Interviewer: The target is a toxin from Alphaproteobacteria: MKQLRISPAALADLDRIWDYTAANWGDDQAERYLRKIQKACDDISTRRNSGSSAEHVRAGYRKMPVGSHLLFFRLADDGVTELMRILHQSMDVPAHLPKPE

The starting binder is a nanobody, numbered sequentially along its chain: EVQLLESGGGEVQPGGSLRLSCAASGFPITVMALSWYRQAPGKQREWVSEIAFLDNTYYAESVKGRFTISRDNAKNTLYLQMSSLRAEDTAVYYCAKTKYHGDKPEVTHWGQGTLVTVKP

Here is the predicted structure of the unmutated complex.
């Protein structure tokens, strides 16, 4: 059973990744890449992969690489894992993460 | 090019069921957010349901428990299974593609709509 909530910011990240990948490598490559991201998210949602600690960036955050990107996620207070951002591995990660509540 | 084409509308008795379909092309249906909206005569278009990344589903309170949104990745088709239909469900139903700008959704593409009529 899937237990991953996806933030609006992460949905916007997906839209950006589609646009960039399709513009540079075409729609077929963009579809394959986004499906790769989807599979990685499914692994997180089913706990097949828990990623690694991103504590030094934000308390309680974990990360998982996929292609040229990092998935950033956390365990929310209600016990549901939440995908917060999907950032390119070369980005300044602290500047792009949302502030904690 | 993004294209959305709805079908499956028709007339139904109260308490009946219909399944709407939306054939999508120009984007991967399995990874992007898709929604159903409806517009009753003389009213503004209102949000009904959404399926997002990883098949997370959301429903307007007025349809929760009666409508089920789903999609078939192999057919690139979005569905809305409607049951326990009521007169107030009579409307033109639209398939919509949503794009997010930060944390705010925006519908970027609409289908042409399919009419559902629940007879009194």

Where do they meet?

Designer: On the target's helices and a neighbouring strand. In the binder's CDR1 loop, Pro28 and Met32 rest against target Trp18. In CDR2, Phe53 occupies a largely hydrophobic patch around target Ile6, Leu14 and Ile37. In CDR3, Lys99 forms a salt bridge with target Asp19, and Tyr100 covers target Pro8, Leu11 and Ala12. All structures and outcomes here are computed, not measured.

Interviewer: Does Phe27Asn/Gly102Lys reduce the binder's hold?

Designer: Yes, the predicted hold is reduced. Originally, Phe27 in CDR1 grazes target Trp18, and Gly102 in CDR3 grazes target Pro8, Ala9 and Ala12. The mutant cannot be placed reliably, so contacts don't explain the loss. The starting design remains the parent sequence, the one each mutant builds on.

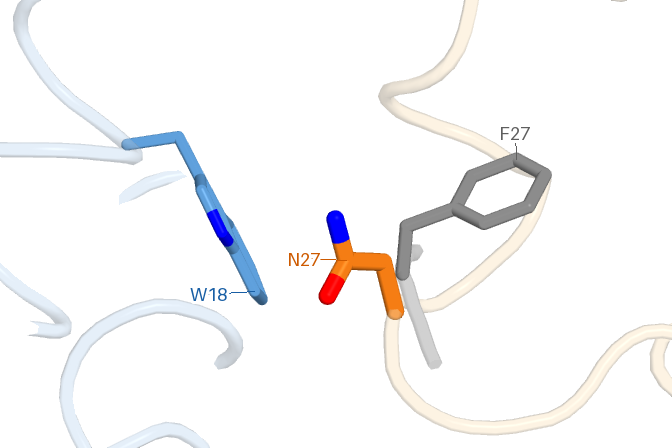
Phe27Asn beside target Trp18, with the old side chain gray, the new one orange and the target blue. The close-ups each come from a single predicted structure, whose polar contacts are dashed; a bond that most other predictions lack is treated as absent in the text.

Interviewer: After Lys99Ile/Asp103Glu, does binding go down?

Designer: No, it is predicted to stay about level. In CDR3, Ile99 still touches target Asp15 but loses the salt bridge, while the longer Glu103 reaches target Ala9 as well as Pro8. The bridge may be dispensable, or the edits may offset each other.

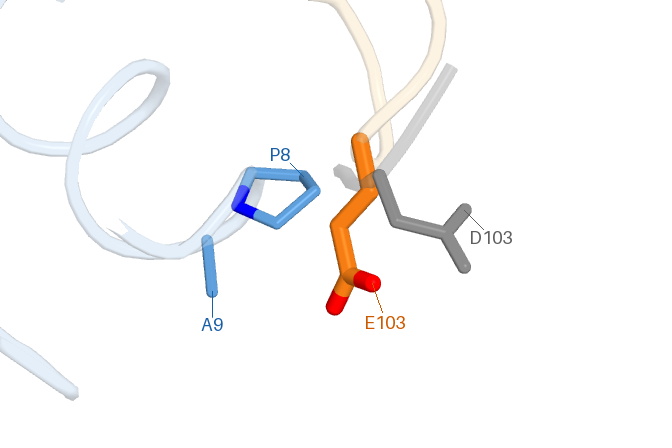
Asp103Glu with target Pro8 and Ala9.

Interviewer: Is Phe27Leu/Val31Tyr a gain or a loss?

Designer: Seemingly a wash, as modelled. In CDR1, Tyr31 keeps valine's contacts with target Leu34 and Gln38, adding Glu31 and Arg35. However, Leu27 has no steady partner, and binder Pro28 loses target Glu31.

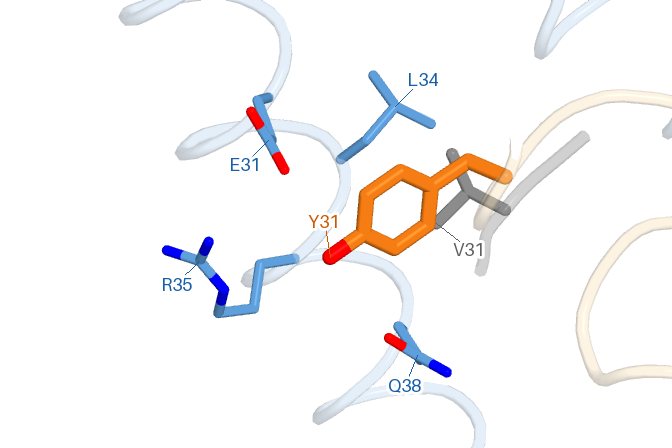
Val31Tyr with target Glu31, Leu34, Arg35 and Gln38.

Interviewer: Would Pro28Asn/Leu54Thr/Tyr100Trp be preferred over the parent sequence?

Designer: No, the parent sequence is expected to bind better. All three original residues pack against the target, including CDR2's Leu54 against target Leu4, Ile6, Gln38 and Cys41. No dependable arrangement emerges for the mutant, and no single edit can be blamed.

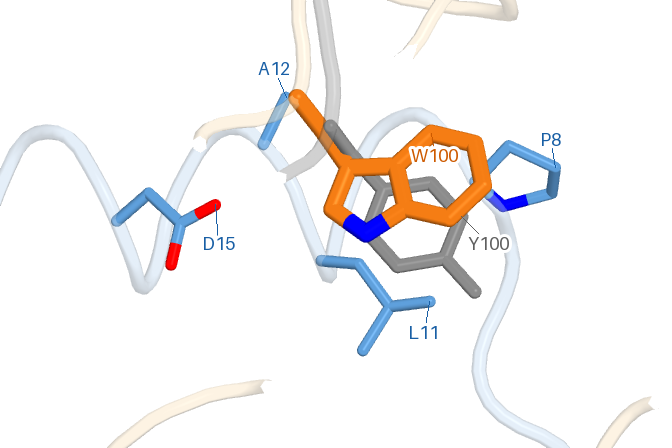
Tyr100Trp with target Pro8, Leu11, Ala12 and Asp15.

Interviewer: Give a verdict on Gly26Ser/Lys99Asp: tighter, looser or the same?

Designer: Looser, by prediction, and its position on the target is uncertain. Gly26 in CDR1 only brushes target Trp18, whereas Lys99 faces target Asp15 and Asp19. Another negative charge there plausibly causes repulsion, though the serine may contribute too.

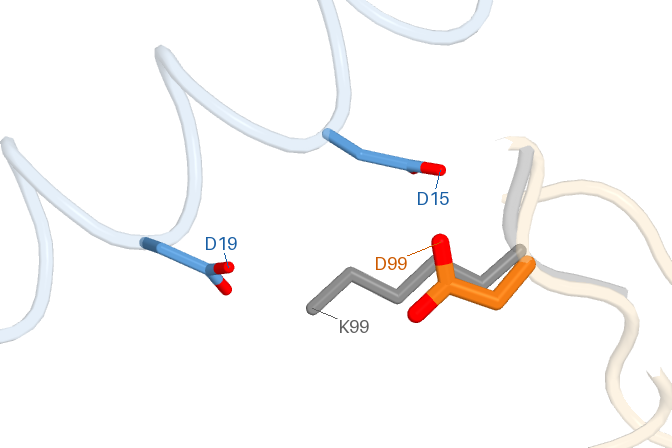
Lys99Asp with target Asp15 and Asp19.

Interviewer: If I drop Leu54Asn/Lys99Arg, am I missing a better binder?

Designer: No, computed binding is about the same. Asn54 gives up packing against target Gln38 and Cys41 but hydrogen-bonds to the backbone of target Leu4, and binder Phe53 gains a backbone hydrogen bond to target Gln38. Arg99, still positive, preserves the salt bridge.

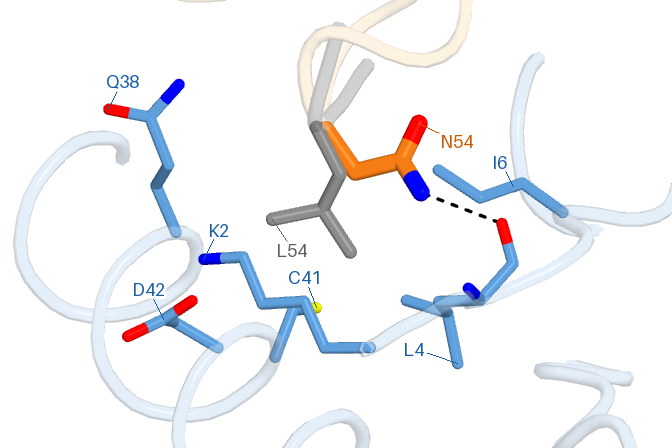
Leu54Asn with target Leu4, Ile6, Gln38 and Cys41.

Interviewer: Does Gly26Asn/Asn56Arg weaken the hold?

Designer: No, the modelled hold is essentially unaffected. Binder position 26 trades a faint touch on target Trp18 for one on Asp27. In CDR2, Arg56 hydrogen-bonds to the backbone of target Leu4, just as asparagine does.

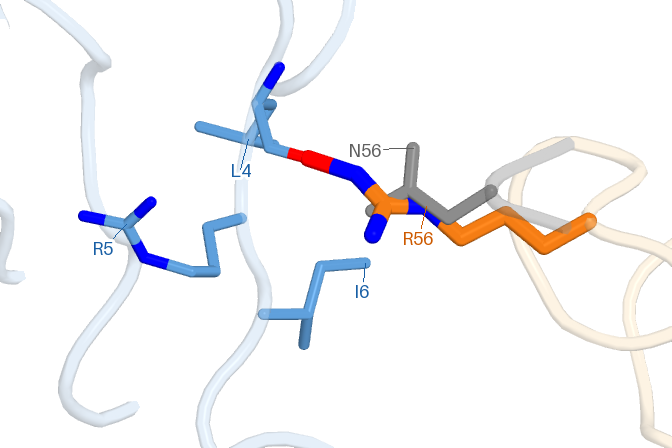
Asn56Arg with target Leu4, Arg5 and Ile6.

Interviewer: With Leu54Gly/Asn56Val/Lys99Tyr, does binding fall?

Designer: No, it stays roughly level in the prediction. Gly54 sheds leucine's packing and only skims target Gln38. Val56 exchanges its hydrogen bond for contact with target Ile6. Tyr99 lies against target Asp15 and Asp19, replacing the salt bridge with a hydrogen bond. These positions appear adaptable, at least together.

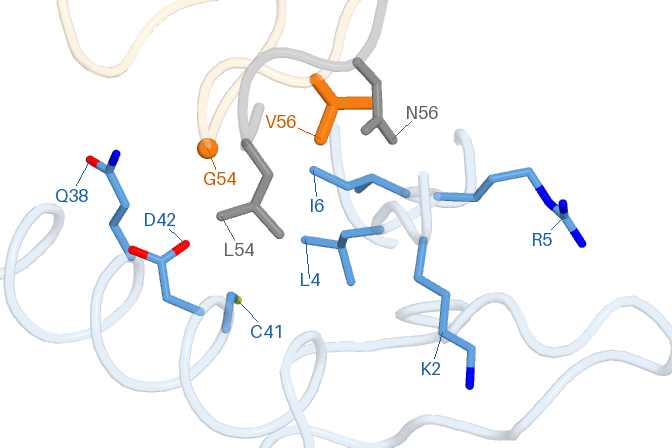
Leu54Gly/Asn56Val with target Leu4, Ile6, Gln38 and Cys41.

Interviewer: Do you see Met32Ala/Asn56Trp as a gain or a loss?

Designer: A predicted loss, with no trustworthy structure for the complex. Alanine probably cannot fill methionine's place against target Asp15 and Trp18, and tryptophan may crowd the target's strand at Leu4. Either could be responsible.

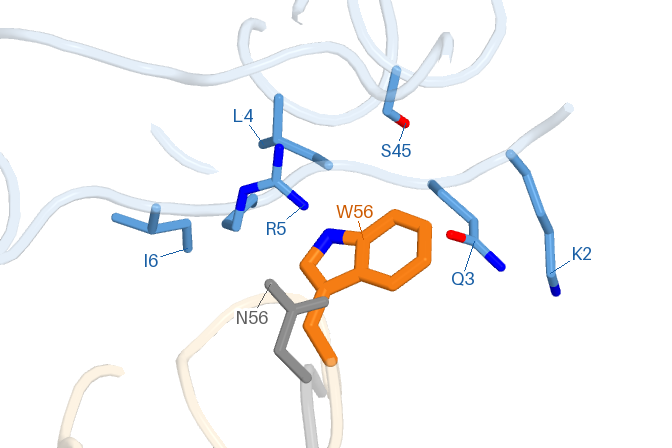
Asn56Trp with target Lys2, Leu4, Arg5 and Ile6.

Interviewer: Would you choose Gly26Ile/Leu54Val over the parent sequence?

Designer: No, the parent sequence has better predicted binding. Isoleucine might restrict a loop that glycine leaves flexible, and valine has less reach than leucine toward target Leu4 and Cys41. Yet even glycine is tolerated at 54 in another mutant, and without a reliable placement the cause stays open.

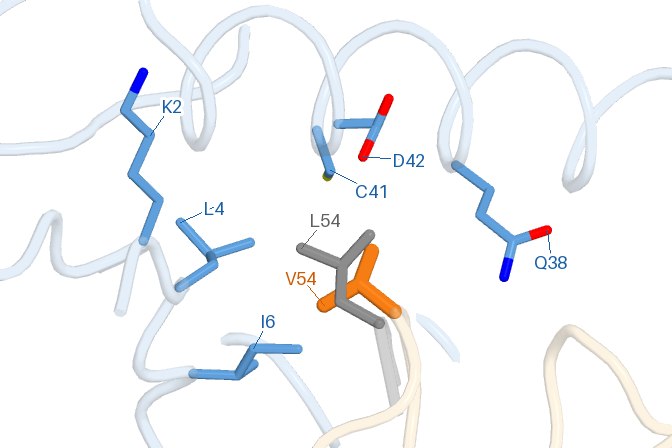
Leu54Val with target Leu4, Ile6, Gln38 and Cys41.

Interviewer: Tyr100Asp alone: tighter, looser or the same?

Designer: Looser, as computed, with no convincing bound arrangement. Tyr100 packs against target Pro8, Leu11 and Ala12, and its backbone hydrogen-bonds to target Asp15. A short, charged side chain is presumably a poor substitute for a ring on that nonpolar surface.

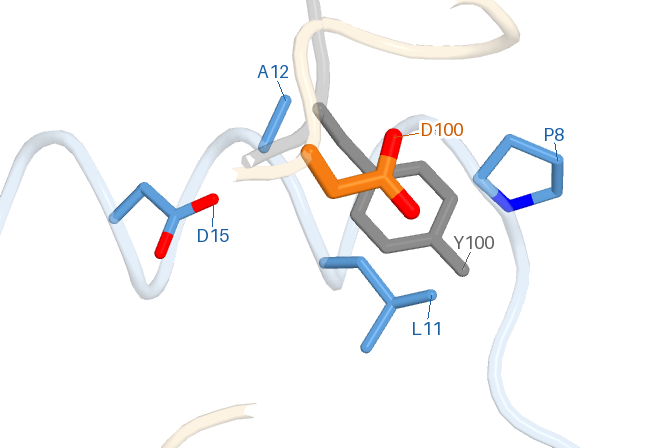
Tyr100Asp with target Pro8, Leu11, Ala12 and Asp15.

Interviewer: Would skipping Asn56Tyr cost me a better binder?

Designer: No, it is expected to bind about the same. Tyr56 keeps the hydrogen bond to target Leu4 and adds packing against Lys2, Leu4 and Ile6. But binder Leu54 loses its contact with target Leu4, so the ring may partly just displace its neighbour.

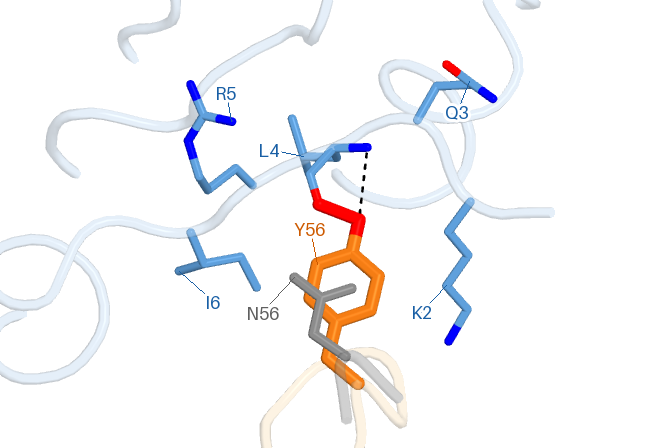
Asn56Tyr with target Lys2, Leu4 and Ile6.

Interviewer: Does Ala52Val/Lys99Arg loosen the hold?

Designer: No, the predicted hold becomes far firmer, and this mutant becomes the parent sequence. In CDR2, Ala52 has no steady contact, whereas the larger valine reaches target Leu11. Arg99 retains lysine's contacts with target Asp15 and Asp19. Since arginine brings no clear gain alongside Leu54Asn, the new hydrophobic contact is the likelier explanation, although neither edit appears alone.

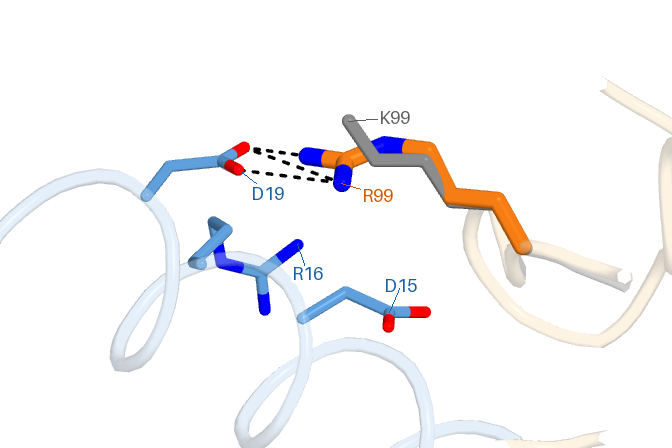
Lys99Arg with target Asp15, Arg16 and Asp19.

Interviewer: After Thr30Ser/Leu54Ala/Thr98Ile, does binding go down?

Designer: No, predicted binding goes up, so all three edits join the parent sequence. In CDR1, Ser30 keeps the backbone hydrogen bond to target Gln38 and adds a hydrogen bond to target Glu31. Ala54 trades leucine's packing for a backbone hydrogen bond to target Lys2. Position 98 in CDR3 has no steady contact before or after. Binder Val31 also gains target Trp18, and Phe53 gains target Leu34, suggesting that the loops settle differently. The credit cannot be divided.

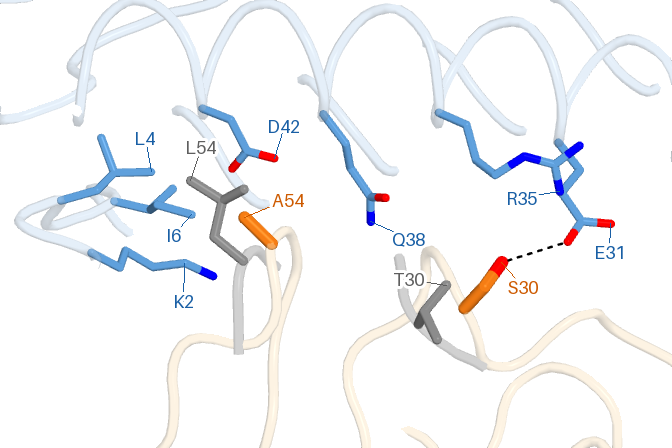
Thr30Ser/Leu54Ala with target Lys2, Leu4, Ile6, Glu31 and Gln38.

Interviewer: Does Asp103Gly count as a gain or a loss?

Designer: Seemingly neither, in the prediction. Aspartate rests against target Pro8, while glycine only grazes Pro8 and Ala12, so this side chain probably contributes little.

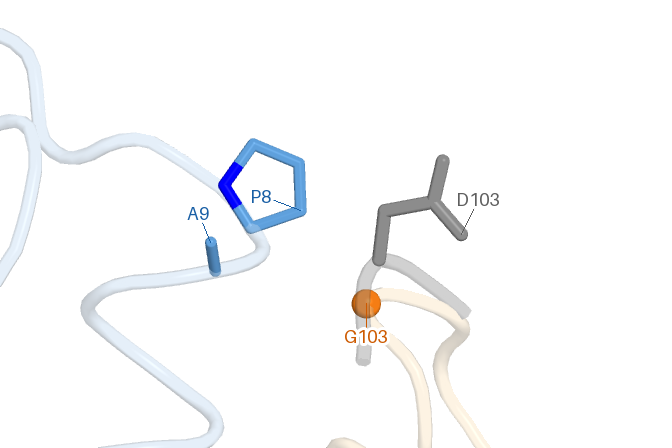
Asp103Gly with target Pro8 and Ala9.

Interviewer: Is Phe53Tyr/Asp103Trp preferable to the parent sequence?

Designer: No, the parent sequence is predicted to bind better. Tyr53 gains hydrogen bonds to the backbone of target Leu34 and Gln38 but loses contact with Ile37. Trp103 touches target Ala9 as well as Pro8. Burying a hydroxyl in a hydrophobic patch may cost more than those bonds repay, though the tryptophan could also be responsible.

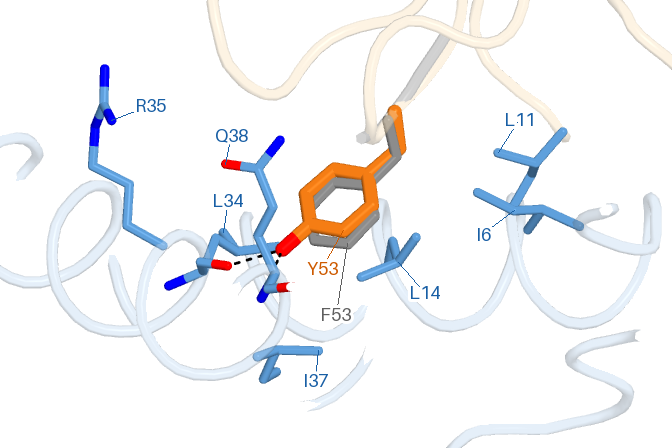
Phe53Tyr with target Ile6, Leu14, Leu34, Ile37 and Gln38.

Interviewer: Your verdict on Ala33Ser: tighter, looser or the same?

Designer: Tighter, as modelled, and the edit is kept. Ala33 in CDR1 has no steady contact, and serine only brushes target Leu11, which hardly explains the gain. Its hydroxyl might help support the loop, but that is conjecture.

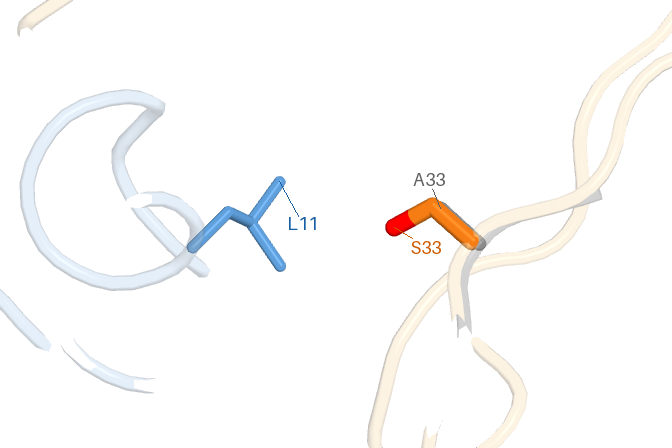
Ala33Ser with target Leu11.

Interviewer: Which design is best overall?

Designer: The one carrying Thr30Ser/Ala33Ser/Ala52Val/Leu54Ala/Thr98Ile/Lys99Arg, with a confidently modelled interface and far better predicted binding than the start: EVQLLESGGGEVQPGGSLRLSCAASGFPISVMSLSWYRQAPGKQREWVSEIVFADNTYYAESVKGRFTISRDNAKNTLYLQMSSLRAEDTAVYYCAKIRYHGDKPEVTHWGQGTLVTVKP

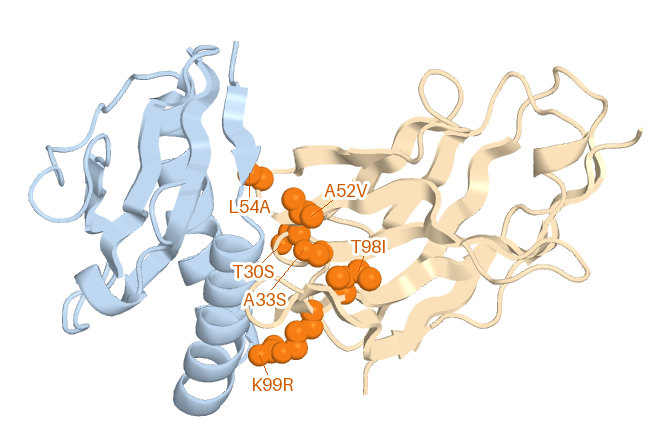
The whole final complex, with the target pale blue, the binder pale orange and the side chains that differ from the start as orange spheres.

Interviewer: What does this target want from a binder?

Designer: The predictions favor a hydrophobic centre: binder Phe53 against target Ile6, Leu14, Leu34 and Ile37, Val52 and Tyr100 around target Leu11, and Pro28, Val31 and Met32 against target Trp18.

Around it, they favor polar partners: Arg99 for target Asp19, Ser30 for target Glu31 and Gln38, and hydrogen bonds from Ala54's backbone and Asn56 to target Lys2 and Leu4. Serine is preferred to alanine at binder position 33. Positions 54, 56 and 103 accept varied side chains, and 99 tolerates uncharged ones in some combinations.

They disfavor aspartate at binder position 100. Less certainly, because other edits accompany them, they argue against an acid at 99, a hydroxyl on the ring at 53 and shortening Met32.